User: What part of the target does this binder cover?

Advisor: The target is an aminotransferase-like plant mobile domain-containing protein from Maleae, possibly just one domain of it. The binder, a 66-residue minibinder, covers a hydrophobic patch formed by helices, edged by basic side chains and an acidic loop. All structures here are modeled, so every effect on binding is a prediction rather than a measurement.

User: The target sequence is MRNKFTHDVRVLVRDKCSANWESWRIVPEEIKTHLVDEFEPDWDIDQSDPNLMKCIDNIFKSSFRKWKFDVQCEAELNRIPKPPAVE

The starting binder is PKELERLLYGLKDDDRETAEIMVSYLRANGKSKEAAEYVRAFANADVDERANFIYDLIMDKKARRQ

Round 1 changes A to K at position 51, D to K at 56 and I to K at 58. What happens?

Advisor: All three sit in binder helix 4. A51 touches target F5 and I59, D56 pairs with target R2, and I58 contacts target F5, I45 and L52. The set is computed to be strongly unfavorable, and no reliable pose emerges. It probably buries two charges while setting a third against R2.

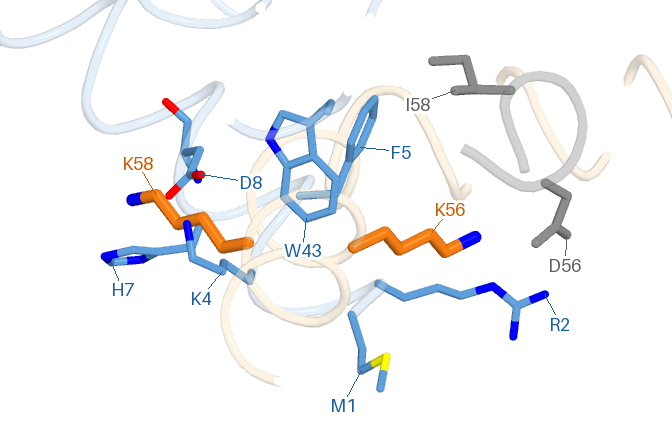
Positions 56 and 58 as lysine, overlaid on the earlier pose near target R2, F5 and W43, with old side chains gray, new ones orange and target residues blue. Dashes in these pictures mark polar contacts in a single prediction; some don't hold up in repeat predictions, and the text doesn't count them.

User: Round 2 tries D to Q at position 48, Y to W at 55 and M to F at 59.

Advisor: Binder D48 forms a salt bridge with target R10, Y55 lies against target M1, R2, F5 and W43, and M59 grazes W43. These mutations are expected to hurt. The pose is uncertain, but a lost charge pair and crowding by larger rings are plausible causes.

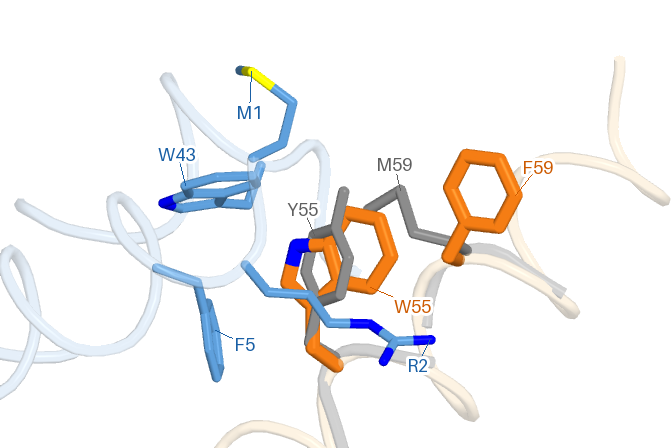
Y to W at position 55 and M to F at 59, with target M1, R2, F5 and W43.

User: What about A to R at position 51 with K to R at 62?

Advisor: Binder A51 rests on target F5 and I59, and K62 on target D44. The pair is computed to be unfavorable, again without a dependable pose. Arginine may be too large and charged for the space around alanine.

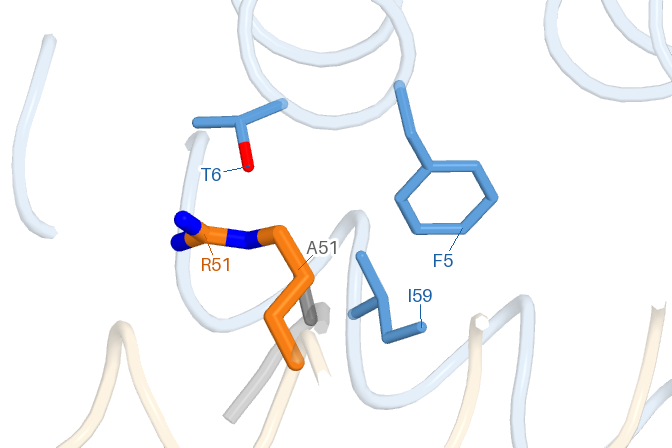
A to R at position 51, beside target F5, T6 and I59.

User: Round 4 has P to S at position 1 and K to D at 12.

Advisor: Neither loop residue has a lasting target contact. The mutations are expected to help, and the variant becomes the parent sequence. Binder S1 stays free and D12 only brushes target R65, so contacts explain little. An acid may suit that basic edge better than lysine.

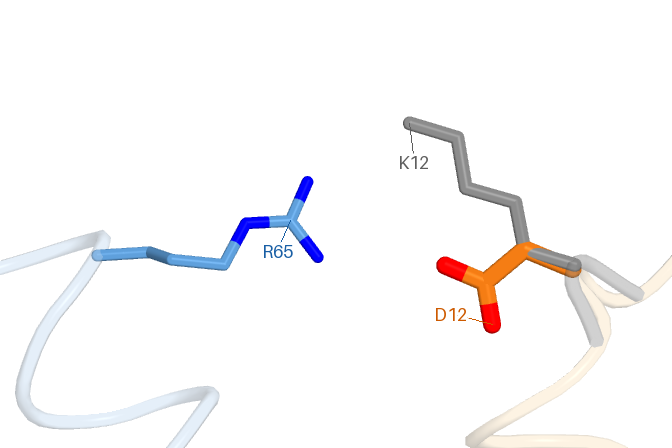
K to D at position 12, near target R65.

User: And N to G at position 52 with K to N at 62?

Advisor: Binder N52 leans on target R2, and K62 on target D44. This pair is computed to be favorable and is carried forward. The G52 backbone hydrogen-bonds to R2, while N62 hydrogen-bonds to the D44 backbone. Either bond could contribute, and a short amide seems well suited to the loop's exposed backbone.

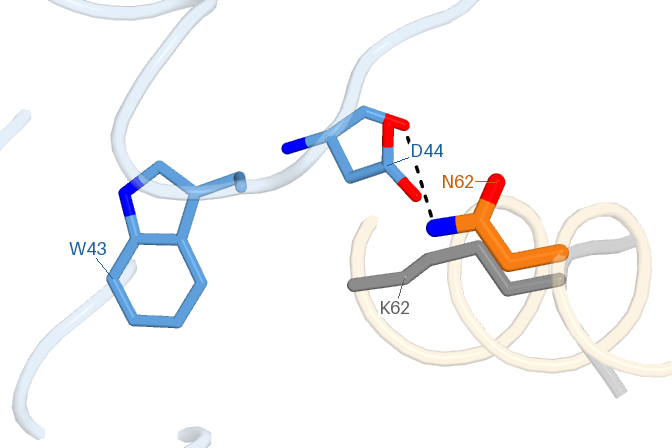
K to N at position 62, with target W43 and D44.

User: Round 6 changes T to V at position 18 and R to K at 27.

Advisor: In binder helix 2, T18 touches target C55 and hydrogen-bonds to target N58, while R27 has no stable contact. The computed effect is about neutral, so the parent sequence stays. V18 contacts both residues without the hydrogen bond, and binder D15 now bonds to N58, perhaps offsetting lost bonds.

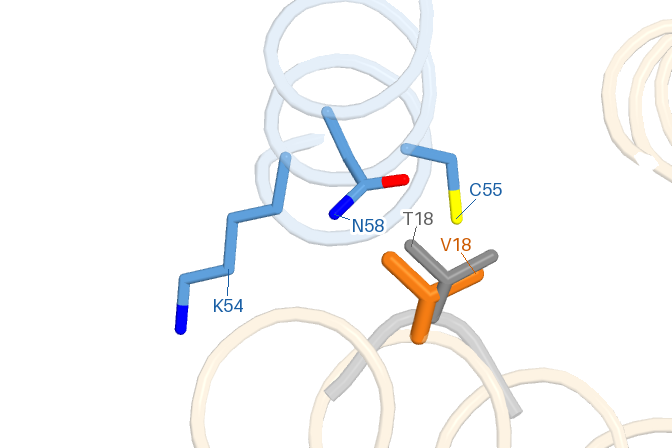
T to V at position 18, with target K54, C55 and N58.

User: How do D to E at position 14 and I to E at 21 fare?

Advisor: Binder D14 pairs with target K61 and bonds through its backbone to target N58; I21 touches target N51 and C55. The prediction is unfavorable. E14 keeps those interactions, but E21 brings a negative charge close to target D49, making repulsion a likely cause.

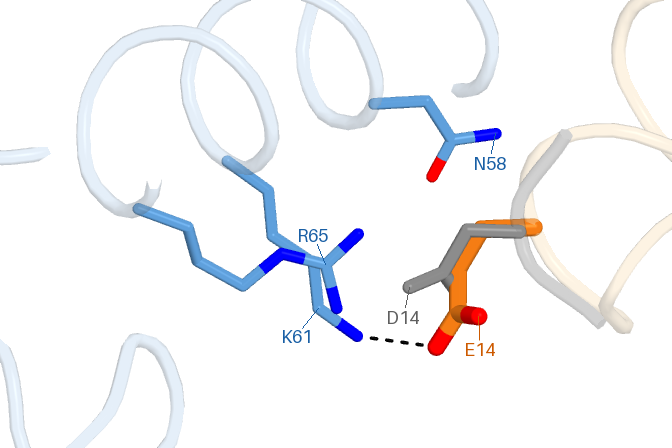
D to E at position 14, with target N58, K61 and R65.

User: Round 8 brings F to Q at position 53 and Y to L at 55.

Advisor: Binder F53 just reaches target R2, and Y55 covers target M1, R2, F5 and W43. Together the mutations are expected to hurt. Both new residues keep the same neighbors, so the cause is unclear. Leucine may fill the site less well than a flat ring, or losing F53 may weaken the binder's fold.

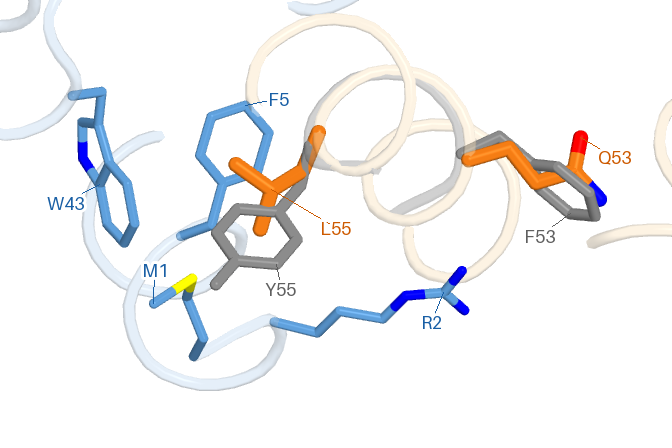
Y to L at position 55 and F to Q at 53, with target M1, R2, F5 and W43.

User: What about T to V at position 18, R to M at 50 and G to N at 52?

Advisor: Binder T18 meets target C55 and N58, R50 has no regular partner, and the G52 backbone bonds to target R2. The combination is computed to be favorable and becomes the parent sequence. V18 touches target K54, C55 and N58, M50 reaches target I59 and S62, and N52 returns to R2. Binder D12 and D15 also replace D14 as partners of target K61. Broader hydrophobic contact may explain the gain, though no mutation is isolated.

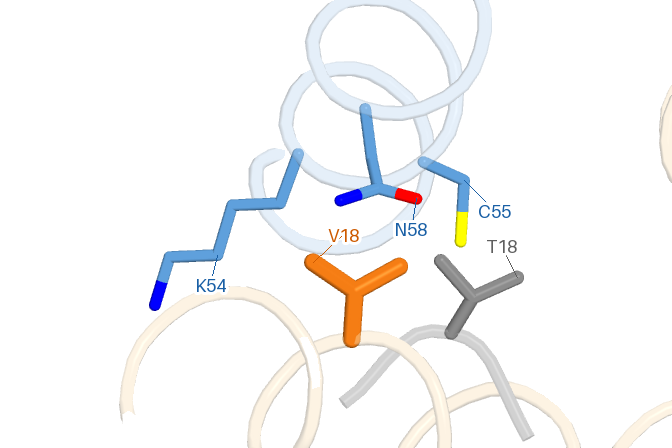
T to V at position 18, among target K54, C55 and N58.

User: Round 10 changes A to D at position 51 and L to I at 57.

Advisor: Binder A51 sits against target F5, T6 and I59, and L57 against target L52 and C55. This is expected to hurt badly. D51 loses I59, and I57 loses steady contact altogether. A carboxylate on a hydrophobic surface is probably costly, and branched isoleucine may not reach where leucine does.

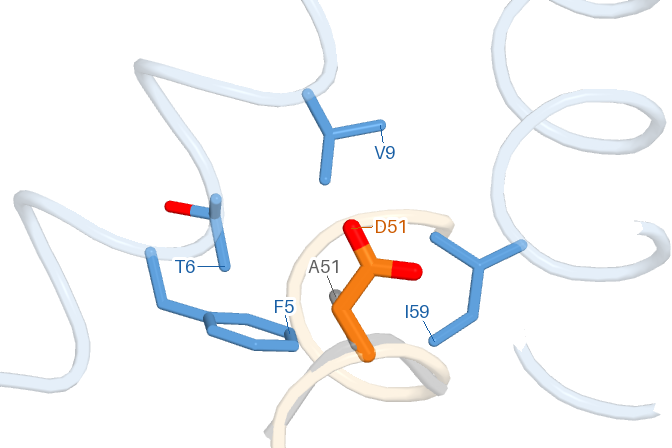
A to D at position 51, with target F5, T6, V9 and I59.

User: And L to F at position 11 with K to R at 61?

Advisor: Binder L11 has no persistent contact, while binder K61 pairs with target D49 and touches target L52. Little change is expected, and neither mutation is kept. F11 stays free, and R61 pairs with both target D46 and D49. Either basic residue seems to serve.

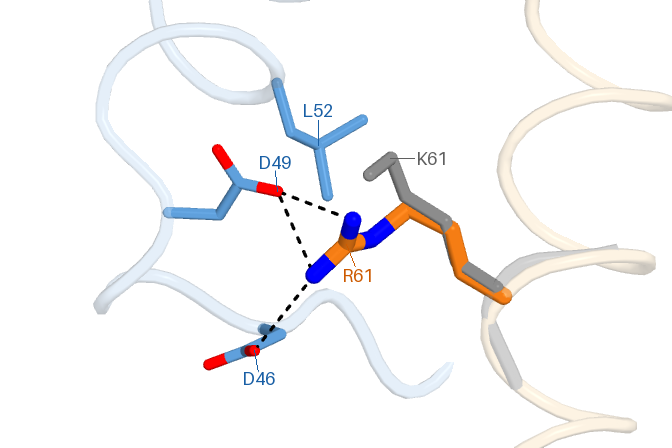
K to R at position 61, with target D46, D49 and L52.

User: Round 12 has A to S at position 51 and K to I at 61.

Advisor: Binder A51 touches target F5, T6 and I59, and binder K61 meets target D49 and L52. The result is computed to be unfavorable. S51 hydrogen-bonds to T6 but leaves F5, while I61 contacts target N51 and L52 without the salt bridge. The new contacts apparently fail to repay those losses.

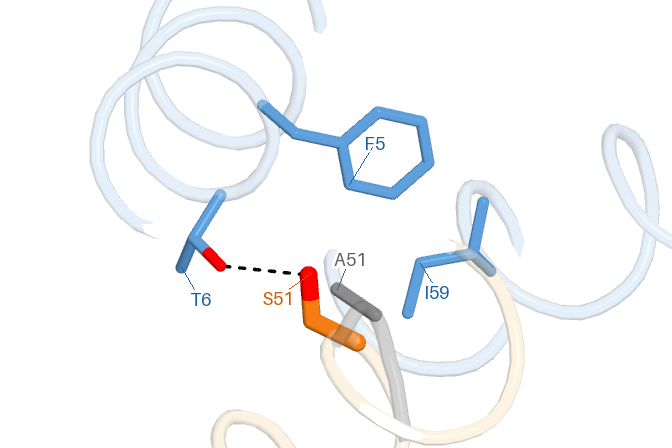
A to S at position 51, with target F5, T6 and I59.

User: What of L to F at position 11, V to E at 39 and N to R at 62?

Advisor: Binder L11 and V39 lack steady contacts, whereas N62 hydrogen-bonds to the backbone of target W43 and D44. The trio is expected to hurt. F11 reaches target R65, E39 stays free, and R62 trades the backbone bonds for a salt bridge with D44. That may be a poor exchange, though E39 could also disturb binder helix 3.

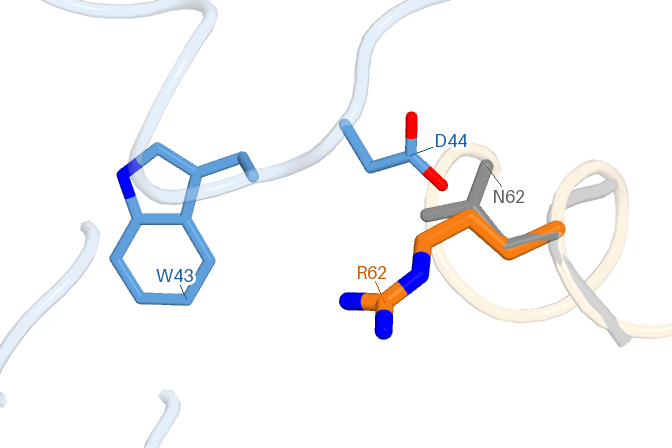
N to R at position 62, with target W43 and D44.

User: Round 14 changes A to Y at position 45 and Y to M at 55.

Advisor: Binder A45, in a loop, skims target K66, and Y55 contacts target M1, R2, F5 and W43. The computed effect is unfavorable. Y45 leans on target R65, and M55 keeps all of tyrosine's neighbors. Contacts don't settle the cause, but a flexible chain may fit less snugly than the ring.

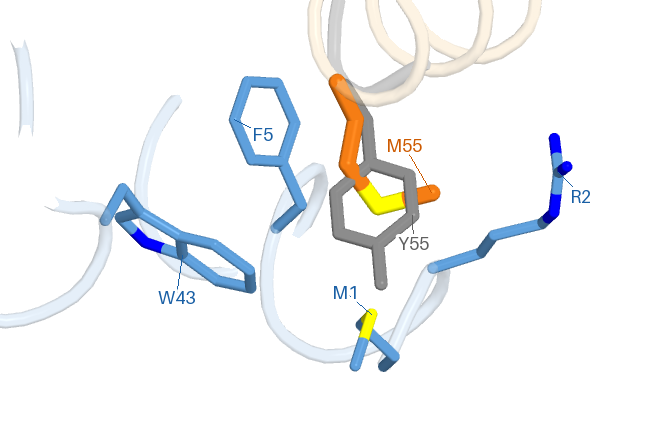
Y to M at position 55, with target M1, R2, F5 and W43.

User: How about A to D at position 51, K to R at 61 and N to R at 62?

Advisor: Binder A51 meets target F5, T6 and I59, binder K61 pairs with target D49, and N62 holds the target loop's backbone. These are expected to hurt. R61 keeps its salt bridge, but D51 loses I59 and R62 loses the backbone bonds, which makes those two the likelier causes.

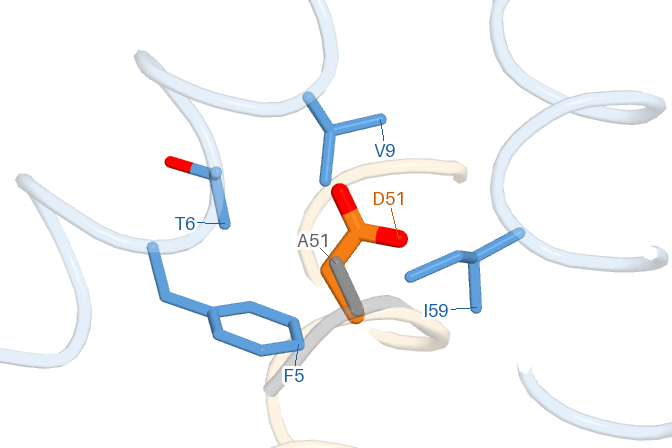
A to D at position 51, near target F5, T6, V9 and I59.

User: Round 16 has D to Q at position 15 and R to N at 65.

Advisor: Binder D15 hydrogen-bonds to target N58 and pairs with target K61 and R65. Binder R65 engages target D44 through a salt bridge and a backbone bond, and touches target D46. The pair is computed to be highly unfavorable. Neither new residue holds a target contact, suggesting that neutral amides cannot replace these charges, even though binder D14 takes over some pairing.

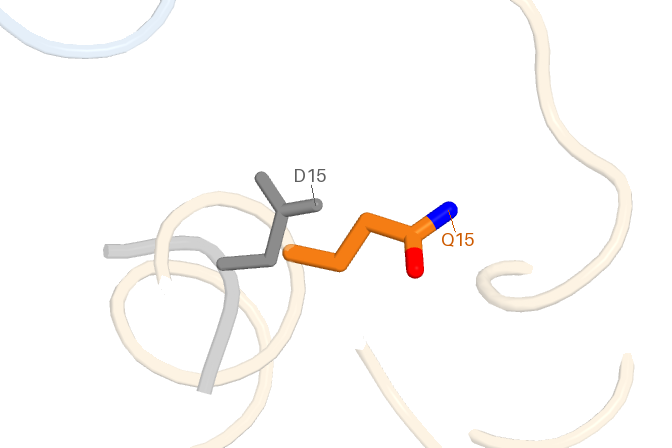
D to Q at position 15, with the old binder overlaid on the new pose and no target residue near enough to draw.

User: Which design is best overall?

Advisor: The parent sequence from round 9, predicted to bind far better than the start, with a confidently modeled interface. It carries P to S at position 1, K to D at 12, T to V at 18, R to M at 50 and K to N at 62.

Its sequence is SKELERLLYGLDDDDREVAEIMVSYLRANGKSKEAAEYVRAFANADVDEMANFIYDLIMDKNARRQ

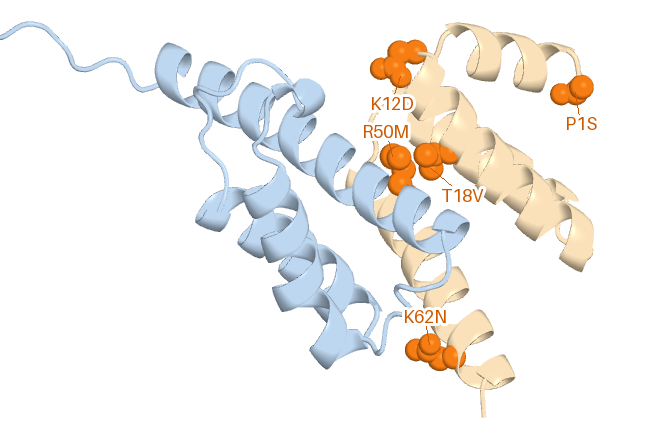
The final complex, with the target pale blue, the binder pale orange and side chains that differ from the start as orange spheres.

User: What does this target want from a binder?

Advisor: The predictions favor a hydrophobic center on binder helix 4: small A51 against target F5 and I59, aromatic Y55 beside target F5 and W43, and M50, I54, L57 and I58 around them. Binder V18 and I21 extend that cover.

At the rim, they favor complementary charges. Binder D12 and D15 face target K61, with D15 also reaching target R65, while binder E17, D48 and D56 meet target K54, R10 and R2, respectively. The target's acidic loop suits basic residues at binder positions 61 and 65, and asparagine at 62 for its backbone.

Because mutations come in groups, individual effects remain inferences. Still, the predictions argue against charged or polar residues at binder position 51, replacing Y55, an acid at 21, arginine at 62, and removing the charges at 15 and 65 together.